# Design review: a minibinder against a MIP18 family-like domain

A phenylalanine lies midway along an exposed β-strand of the target, a MIP18 family-like domain-containing protein, and a 91-residue minibinder was modelled across it. All structures and binding outcomes described here were computed, and none was tested by experiment.

Target sequence: MTEERKIEQLGEKIVEVLKTIYDPEIPVDIYELGLVYDVFVNEDFDVKILMTLTSPNCPVAESLPMEVKEKVQSIDEVHETIVELTFDPPWNQDMMSEVAKLELGFL

Starting binder: SNAGLLIMYELTNVTEEKLEELVEDYDAEEATKEEMEEYAEELPAIYAASILERIDELGDDGKYYALEDEGGNRYFILYNDETLYLYVVEN

Predicted starting complex, target first:
Amino acid sequence: MTEERKIEQLGEKIVEVLKTIYDPEIPVDIYELGLVYDVFVNEDFDVKILMTLTSPNCPVAESLPMEVKEKVQSIDEVHETIVELTFDPPWNQDMMSEVAKLELGFL
Amino acid sequence: SNAGLLIMYELTNVTEEKLEELVEDYDAEEATKEEMEEYAEELPAIYAASILERIDELGDDGKYYALEDEGGNRYFILYNDETLYLYVVEN
């Protein structure tokens, strides 16, 4: 398996992990909610995740990014995990996937 | 359109021979810098900004390739000076 294939496979594993992490207020995982803006993976399997919250005043501002870091770091291949929080742009409901919108009854 | 996810991969020490192998494996289509900019501008602004910034960095010396798979995921391959950047925008 080429190095390029291995790093891409790690990206896929990261997405699967993100789908297991839920927002405490909205019963949808953070991937489908559109809370994850970017995932960066390099050849050394260092990972950076850029994410947001549904609100800047969200009470989970510390715990949710920490859960993301811990779960992604637990993937065997991952060397280092950094999670960065941003509110630029602020999250809005249109960032949810079509599947999430359908499950929540917005469609 | 809907929010997706941008996944960015960075590989160093990539020879032109390895680039050709990767482009063939993805069945990616060669694009001009201007075409890549147009493709990136079709994306939500938060994903477009990252890709456009890299295109500006690599400039006219860069090699660019793109594809859209059957699932609607968009792939952007950017290469210069033995460094390859792969951007995948999941739909």

In the starting model, the binder's first strand paired with the backbone of target Val39, Val41 and Glu43, running past that phenylalanine, Phe40. Its first helix lay against target Glu4 and Glu8, and its third reached target Tyr37 and Pro89. Each mutant was made from the best design at the time, called the parent.

## The paired strand and its flanks

T12S changed the loop just after the binder's first strand, where Thr12 hydrogen-bonded to target Glu43 through both backbone and side chain. In simulations of the complex, the mutant was predicted to bind about as favorably as the parent, and it was not kept. Ser12 made both bonds, although binder Ile46 lost contact with target Tyr37. The hydroxyl was apparently enough here without threonine's methyl group.

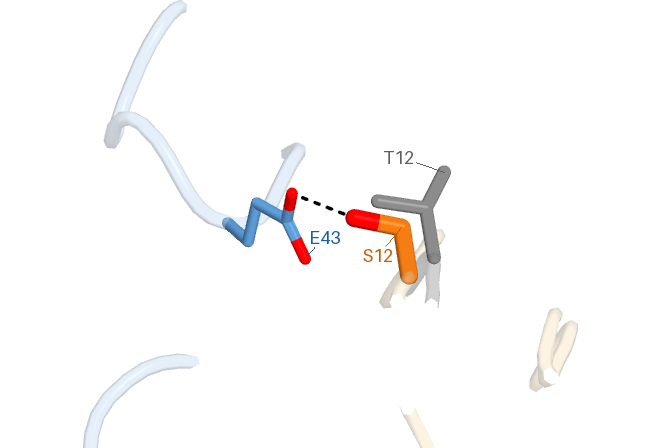
T12S beside target Glu43, with the old side chain in gray, the new one in orange and the target in blue. Here and below, any dashes link polar atoms that lie close in one sampled model; the text counts only contacts that most of the models share.

L11P/Y75F replaced binder Leu11, which rested against target Glu4, Ile7 and Glu43, and third-strand Tyr75, which grazed target Glu8. Predicted binding was far weaker than the parent's. The mutant could not be placed reliably on the target. Proline lacks an amide hydrogen and may have distorted the pairing strand, but the two substitutions were not separated.

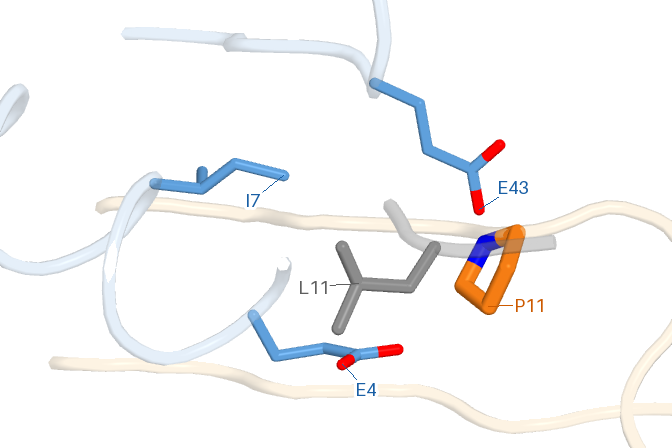
L11P with target Glu4, Ile7 and Glu43.

E90L removed a glutamate in the binder's fourth strand that hydrogen-bonded to target Tyr31. As modelled, it appeared to enhance binding, and the mutant became the parent. Leu90 lightly brushed target Val15 and Tyr31, while binder Ala3 gained contact with target Ser97. A nonpolar side chain probably suited this partly hydrophobic patch better than a carboxylate, which is costly to draw out of water.

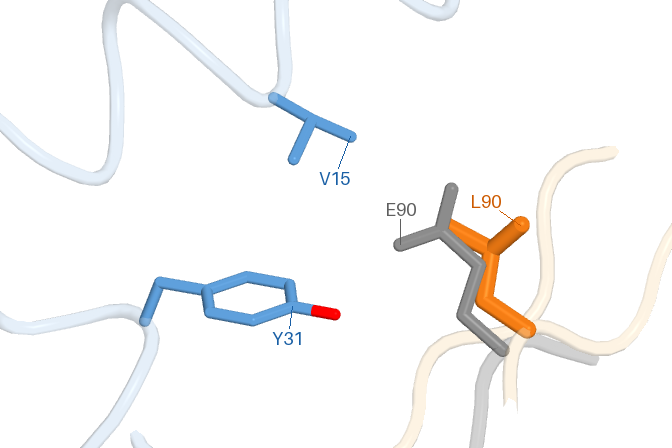
E90L with target Val15 and Tyr31.

Y9T shortened a first-strand side chain that lay against target Ile7, Glu8, Gly11 and Val41. For predicted binding, the substitution was severely detrimental. Thr9 reached only target Ile7. Binder Ile7 also came away from target Val39, and binder Glu10 lost its backbone bonds to target Val41 and Glu43. The ring seems to have filled the space over the target's glycine and braced the neighboring strand pairing.

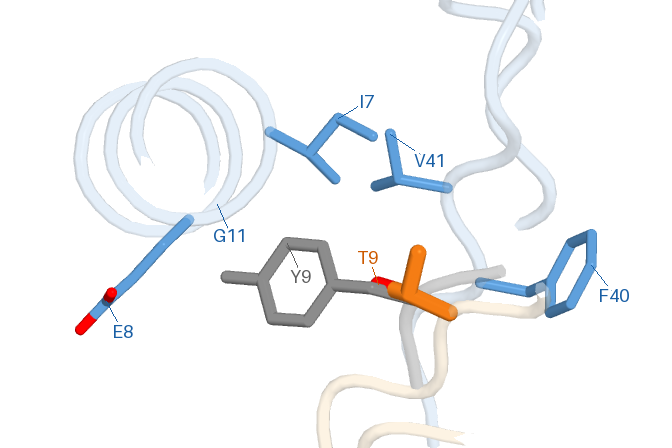
Y9T among target Ile7, Glu8, Gly11, Phe40 and Val41.

## Around target Tyr37 and Asp38

I7V/I46S trimmed two binder isoleucines: Ile7, which touched target Val39, and Ile46, which leaned from the third helix onto target Tyr37 and Pro89. The mutant was predicted to bind less favorably than the parent. Val7 still met Val39, whereas Ser46 had no lasting contact with the target. Losing that hydrophobic contact is a plausible cause, though the smaller valine may have contributed.

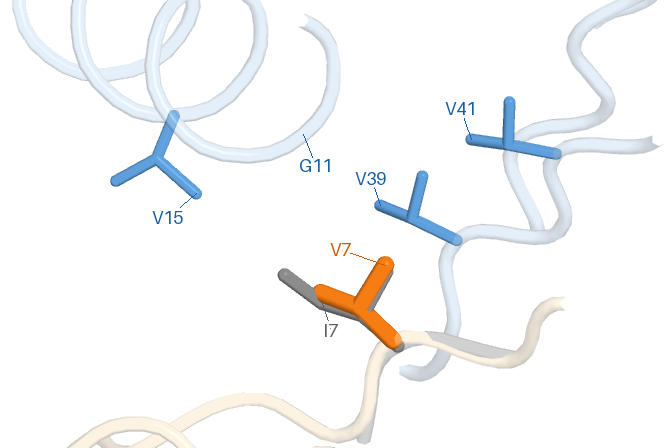
I7V with target Gly11, Val15, Val39 and Val41.

I46Q changed only the isoleucine facing target Tyr37 and Pro89. Its computed binding was weaker than the parent's. Gln46 still touched both residues, so reaching them was not sufficient. A flexible, polar amide was probably a poorer match for two rings than a compact hydrocarbon.

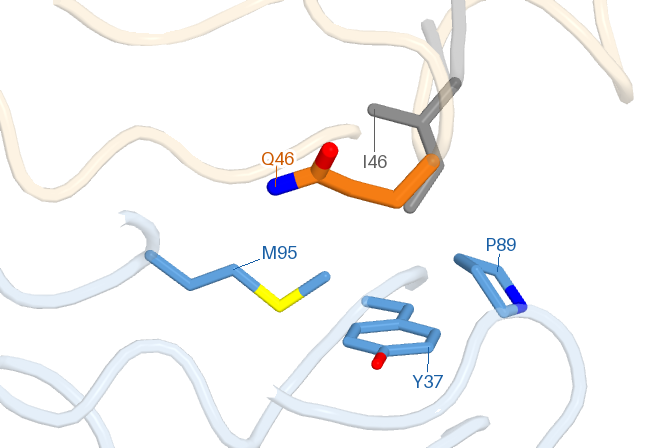
I46Q with target Tyr37, Pro89 and Met95.

L5V altered the start of the binder's first strand, where Leu5 nestled among target Tyr31, Val36, Asp38 and Val39. In the model, it appeared to impair binding greatly. Val5 retained only Tyr31 and Val36, and a firmer contact between binder Leu90 and target Val15 did not compensate. Valine was likely too short to fill the pocket.

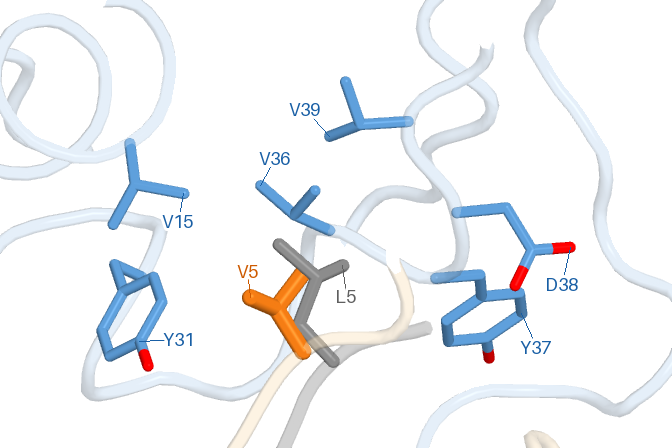
L5V among target Val15, Tyr31, Val36, Tyr37, Asp38 and Val39.

S1K/I46F changed the binder's N-terminal serine, which skimmed target Ser97 and Glu98, along with the isoleucine over target Tyr37 and Pro89. As far as predicted binding went, the pair was detrimental. Lys1 made glancing contact with target Asp94 and Met96, and Phe46 kept both of isoleucine's partners. These contacts did not explain the loss or show which substitution caused it.

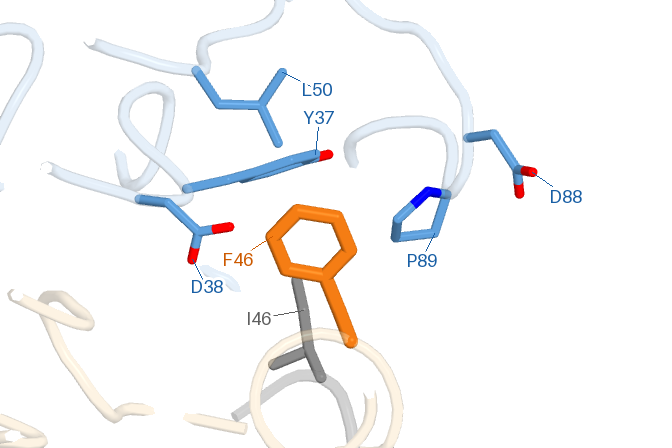
I46F with target Tyr37, Asp38, Leu50, Asp88 and Pro89.

## Across target Phe40

L6M/E10K replaced two residues of the binder's paired strand. Leu6 touched target Asp38 and bonded to the backbone of Val39, while Glu10 lay on target Phe40 and bonded to the backbones of Val41 and Glu43. This binder was predicted to hold the target far more loosely than the parent did. No dependable bound arrangement emerged. Both new residues can make the same backbone bonds, so altered side-chain fit or the charge reversal may have been responsible.

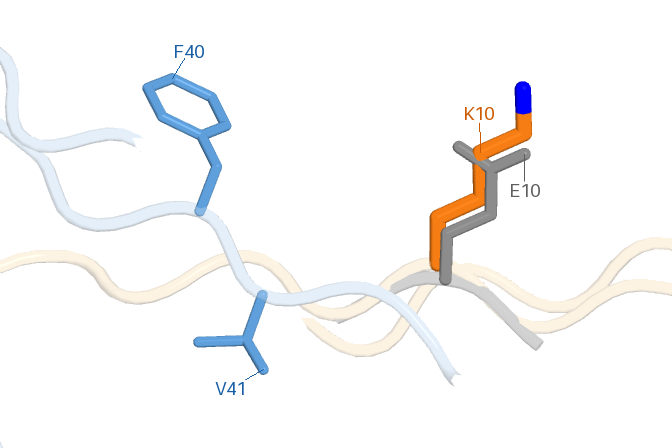
E10K with target Phe40 and Val41.

M8K put a charge where binder Met8 contacted target Asp38 and Phe40 and paired with the backbones of Val39 and Val41. In the modelled complex, the mutant bound about as favorably as the parent, which was retained. Lys8 preserved those interactions and added a salt bridge to Asp38, while binder Leu11 gained contact with target Glu43. Lysine's long hydrocarbon stem probably stood in for methionine, with the salt bridge bringing little net gain.

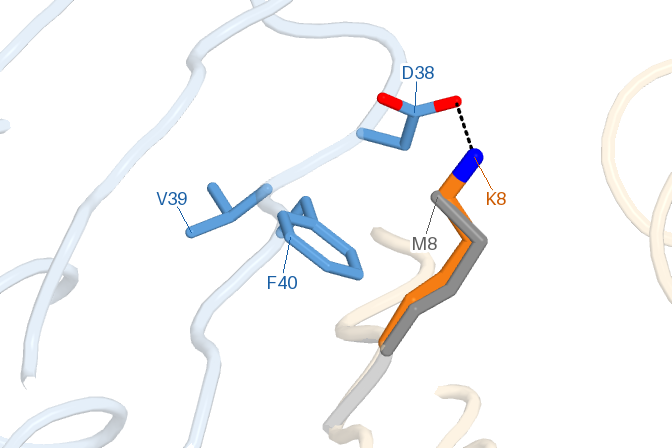
M8K with target Asp38, Val39 and Phe40.

## The acidic rim and the binder's loops

K18R/L22I modified the binder's first helix, where Lys18 had no persistent target contact and Leu22 touched target Glu4. Binding was computed to be stronger than the parent's, and both substitutions were carried forward. Arg18 formed a salt bridge with Glu4, Ile22 stayed against that residue, and binder Tyr9 gained a hydrogen bond to the backbone of target Glu8. The new charge pair is an attractive explanation, but neither substitution was tried alone.

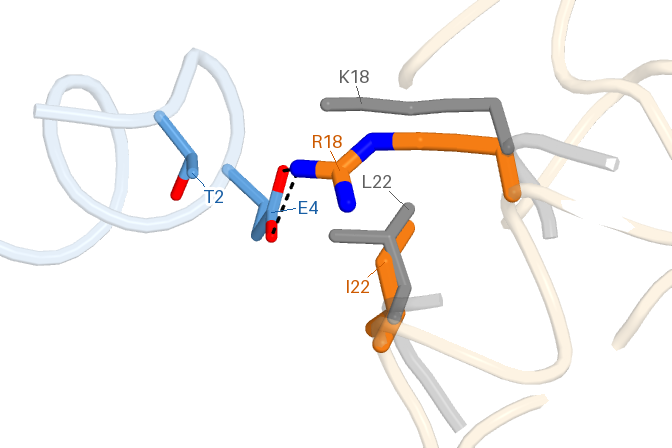
K18R/L22I with target Thr2 and Glu4.

A3G/T12D changed two binder loop residues: Ala3, which had no stable target contact in this parent, and Thr12, the hydrogen-bond partner of target Glu43. When modelled, the pair appeared to impair binding. Gly3 just reached target Ser97. Asp12 kept the backbone bond but lost the side-chain bond and set its negative charge near Glu43, suggesting that repulsion had replaced an attraction.

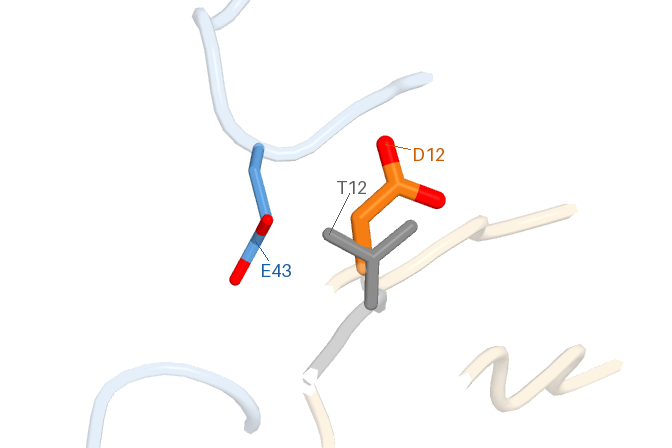
T12D, from A3G/T12D, with target Glu43.

N13G/N80K replaced asparagines in a binder loop and in the third strand, neither of which made regular contact with the target. The predicted effect on binding was detrimental. The new residues did not engage the target either, so contacts offered no explanation. Glycine might have loosened the loop beside binder Thr12.

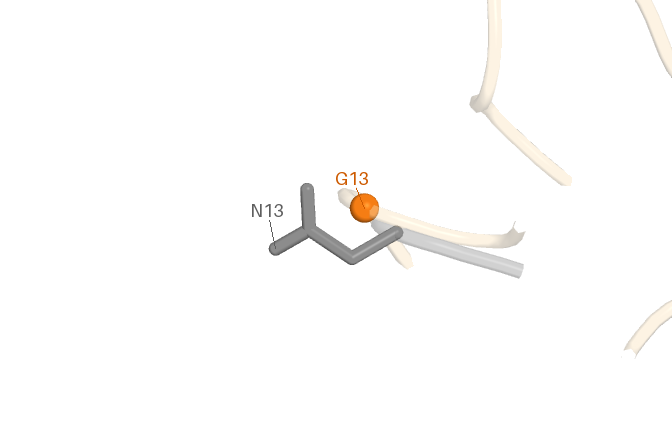
N13G, with no target residue near enough to be drawn.

T12D/I46F combined changes to the threonine bonded to target Glu43 and the isoleucine resting on target Tyr37 and Pro89. The mutant was expected from the modelling to bind much more loosely than the parent. Asp12 retained only the backbone bond, and Phe46 still met both rings. Binder Leu6 lost contact with target Asp38, and binder Asp25 was no longer near the like charge of target Glu4. The missing hydrogen bond probably contributed, though the phenylalanine's share was unclear.

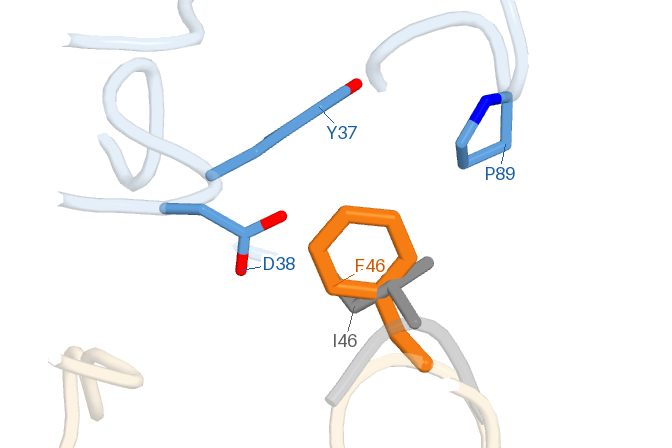
I46F, from T12D/I46F, with target Tyr37, Asp38 and Pro89.

T12D alone exchanged the hydroxyl that bonded to target Glu43 for a carboxylate. Simulations predicted that this mutant would bind far less favorably than the parent. Asp12 kept only its backbone bond and sat close to the negative charge of Glu43. Since serine had been tolerated, the position seemed to favor a neutral hydrogen-bond donor. Aspartate appeared sufficient to account for the losses in both double mutants, although the contacts did not show why A3G/T12D suffered less.

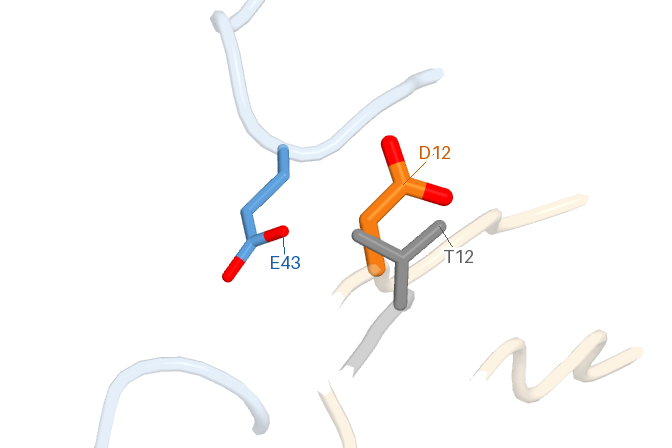
T12D with target Glu43.

A3G alone removed a methyl group from the binder's N-terminal loop, at a residue with no settled target partner. Predicted binding was on par with the parent's, and alanine stayed. Gly3 made only a faint contact with target Ser97. This supported the inference that aspartate had caused the loss in A3G/T12D.

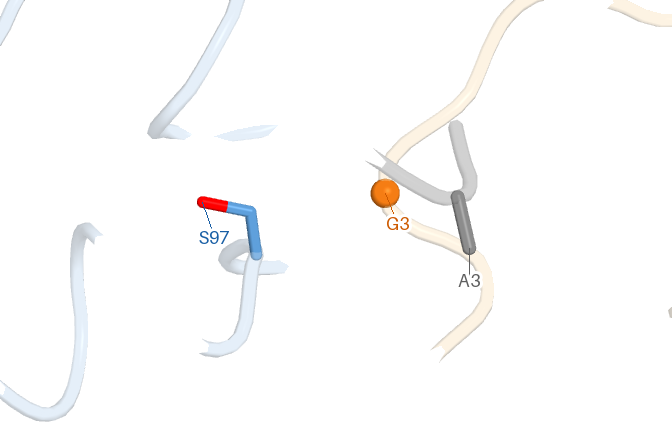
A3G with target Ser97.

## Along the target's first helix

I7L reshaped binder Ile7, the first-strand residue lying against target Val39. The modelled substitution appeared to enhance binding, and this mutant became the parent. Leu7 touched target Val15 as well as Val39, and binder Leu5 added a contact with target Tyr37. Moving the branch point farther from the backbone probably let the side chain span the target's helix and strand, which neither isoleucine nor valine had done.

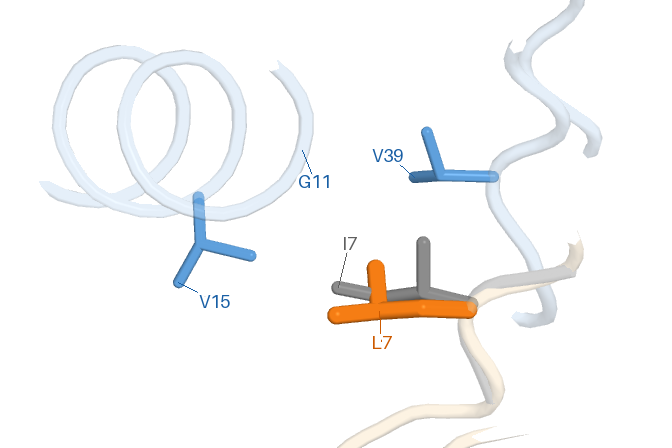
I7L with target Gly11, Val15 and Val39.

D25K reversed a charge in the binder's first helix, where Asp25 formed a salt bridge with target Arg5 but also lay near target Glu4. For predicted binding the change was neutral, and it was not adopted. Lys25 only brushed target Thr2, Glu4 and Arg5, while binder Ala3 gained contact with target Glu32. Relief of one repulsion may have been offset by the loss of the salt bridge.

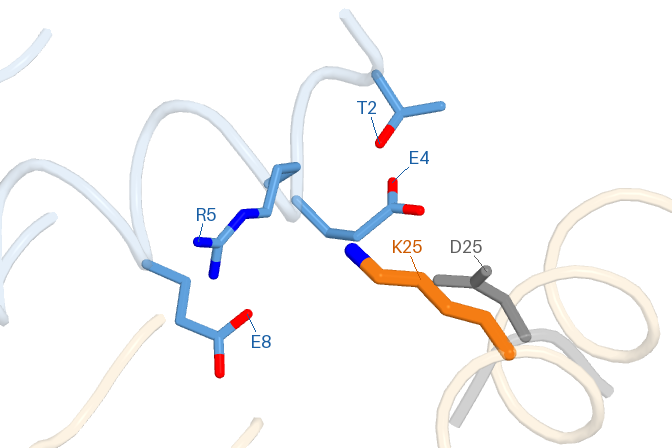
D25K with target Thr2, Glu4, Arg5 and Glu8.

## The interface as a whole

The best design carried I7L/K18R/L22I/E90L. Its predicted binding was far better than that of the starting binder, and its interface was modelled with confidence.

Final binder: SNAGLLLMYELTNVTEERLEEIVEDYDAEEATKEEMEEYAEELPAIYAASILERIDELGDDGKYYALEDEGGNRYFILYNDETLYLYVVLN

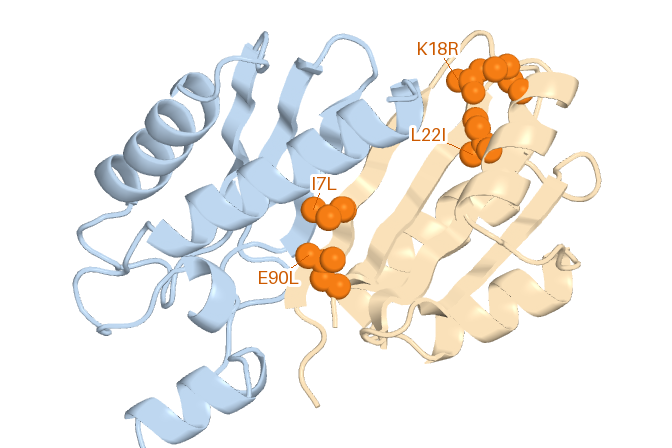
The final complex, with the target in pale blue, the binder in pale orange and the side chains that differ from the start as orange spheres.

The predictions favored a binder built around an intact strand, with the backbones of positions 6, 8 and 10 paired to target Val39, Val41 and Glu43. The intervening binder side chains needed reach and bulk: leucine at 5 for the pocket by target Tyr31 and Val36, leucine at 7 to span target Val15 and Val39, and tyrosine at 9 over target Gly11. Binder position 8 accepted methionine or lysine beside target Phe40, and position 12 did best with threonine or serine facing target Glu43.

Around that strand, the models preferred binder Ile46 against target Tyr37 and Pro89, and binder Leu90 near target Val15. On the acidic face of the target's first helix, they favored binder Arg18 and Ile22 together at target Glu4, with binder Tyr26 and Tyr75 hydrogen-bonded to target Glu8.

The predictions argued against shortening binder residues 5 or 9, placing an acid at 12, or making 46 polar. Proline at 11, lysine at 10, phenylalanine at 46 and glycine at 13 also deserve caution, though each appeared only alongside another substitution.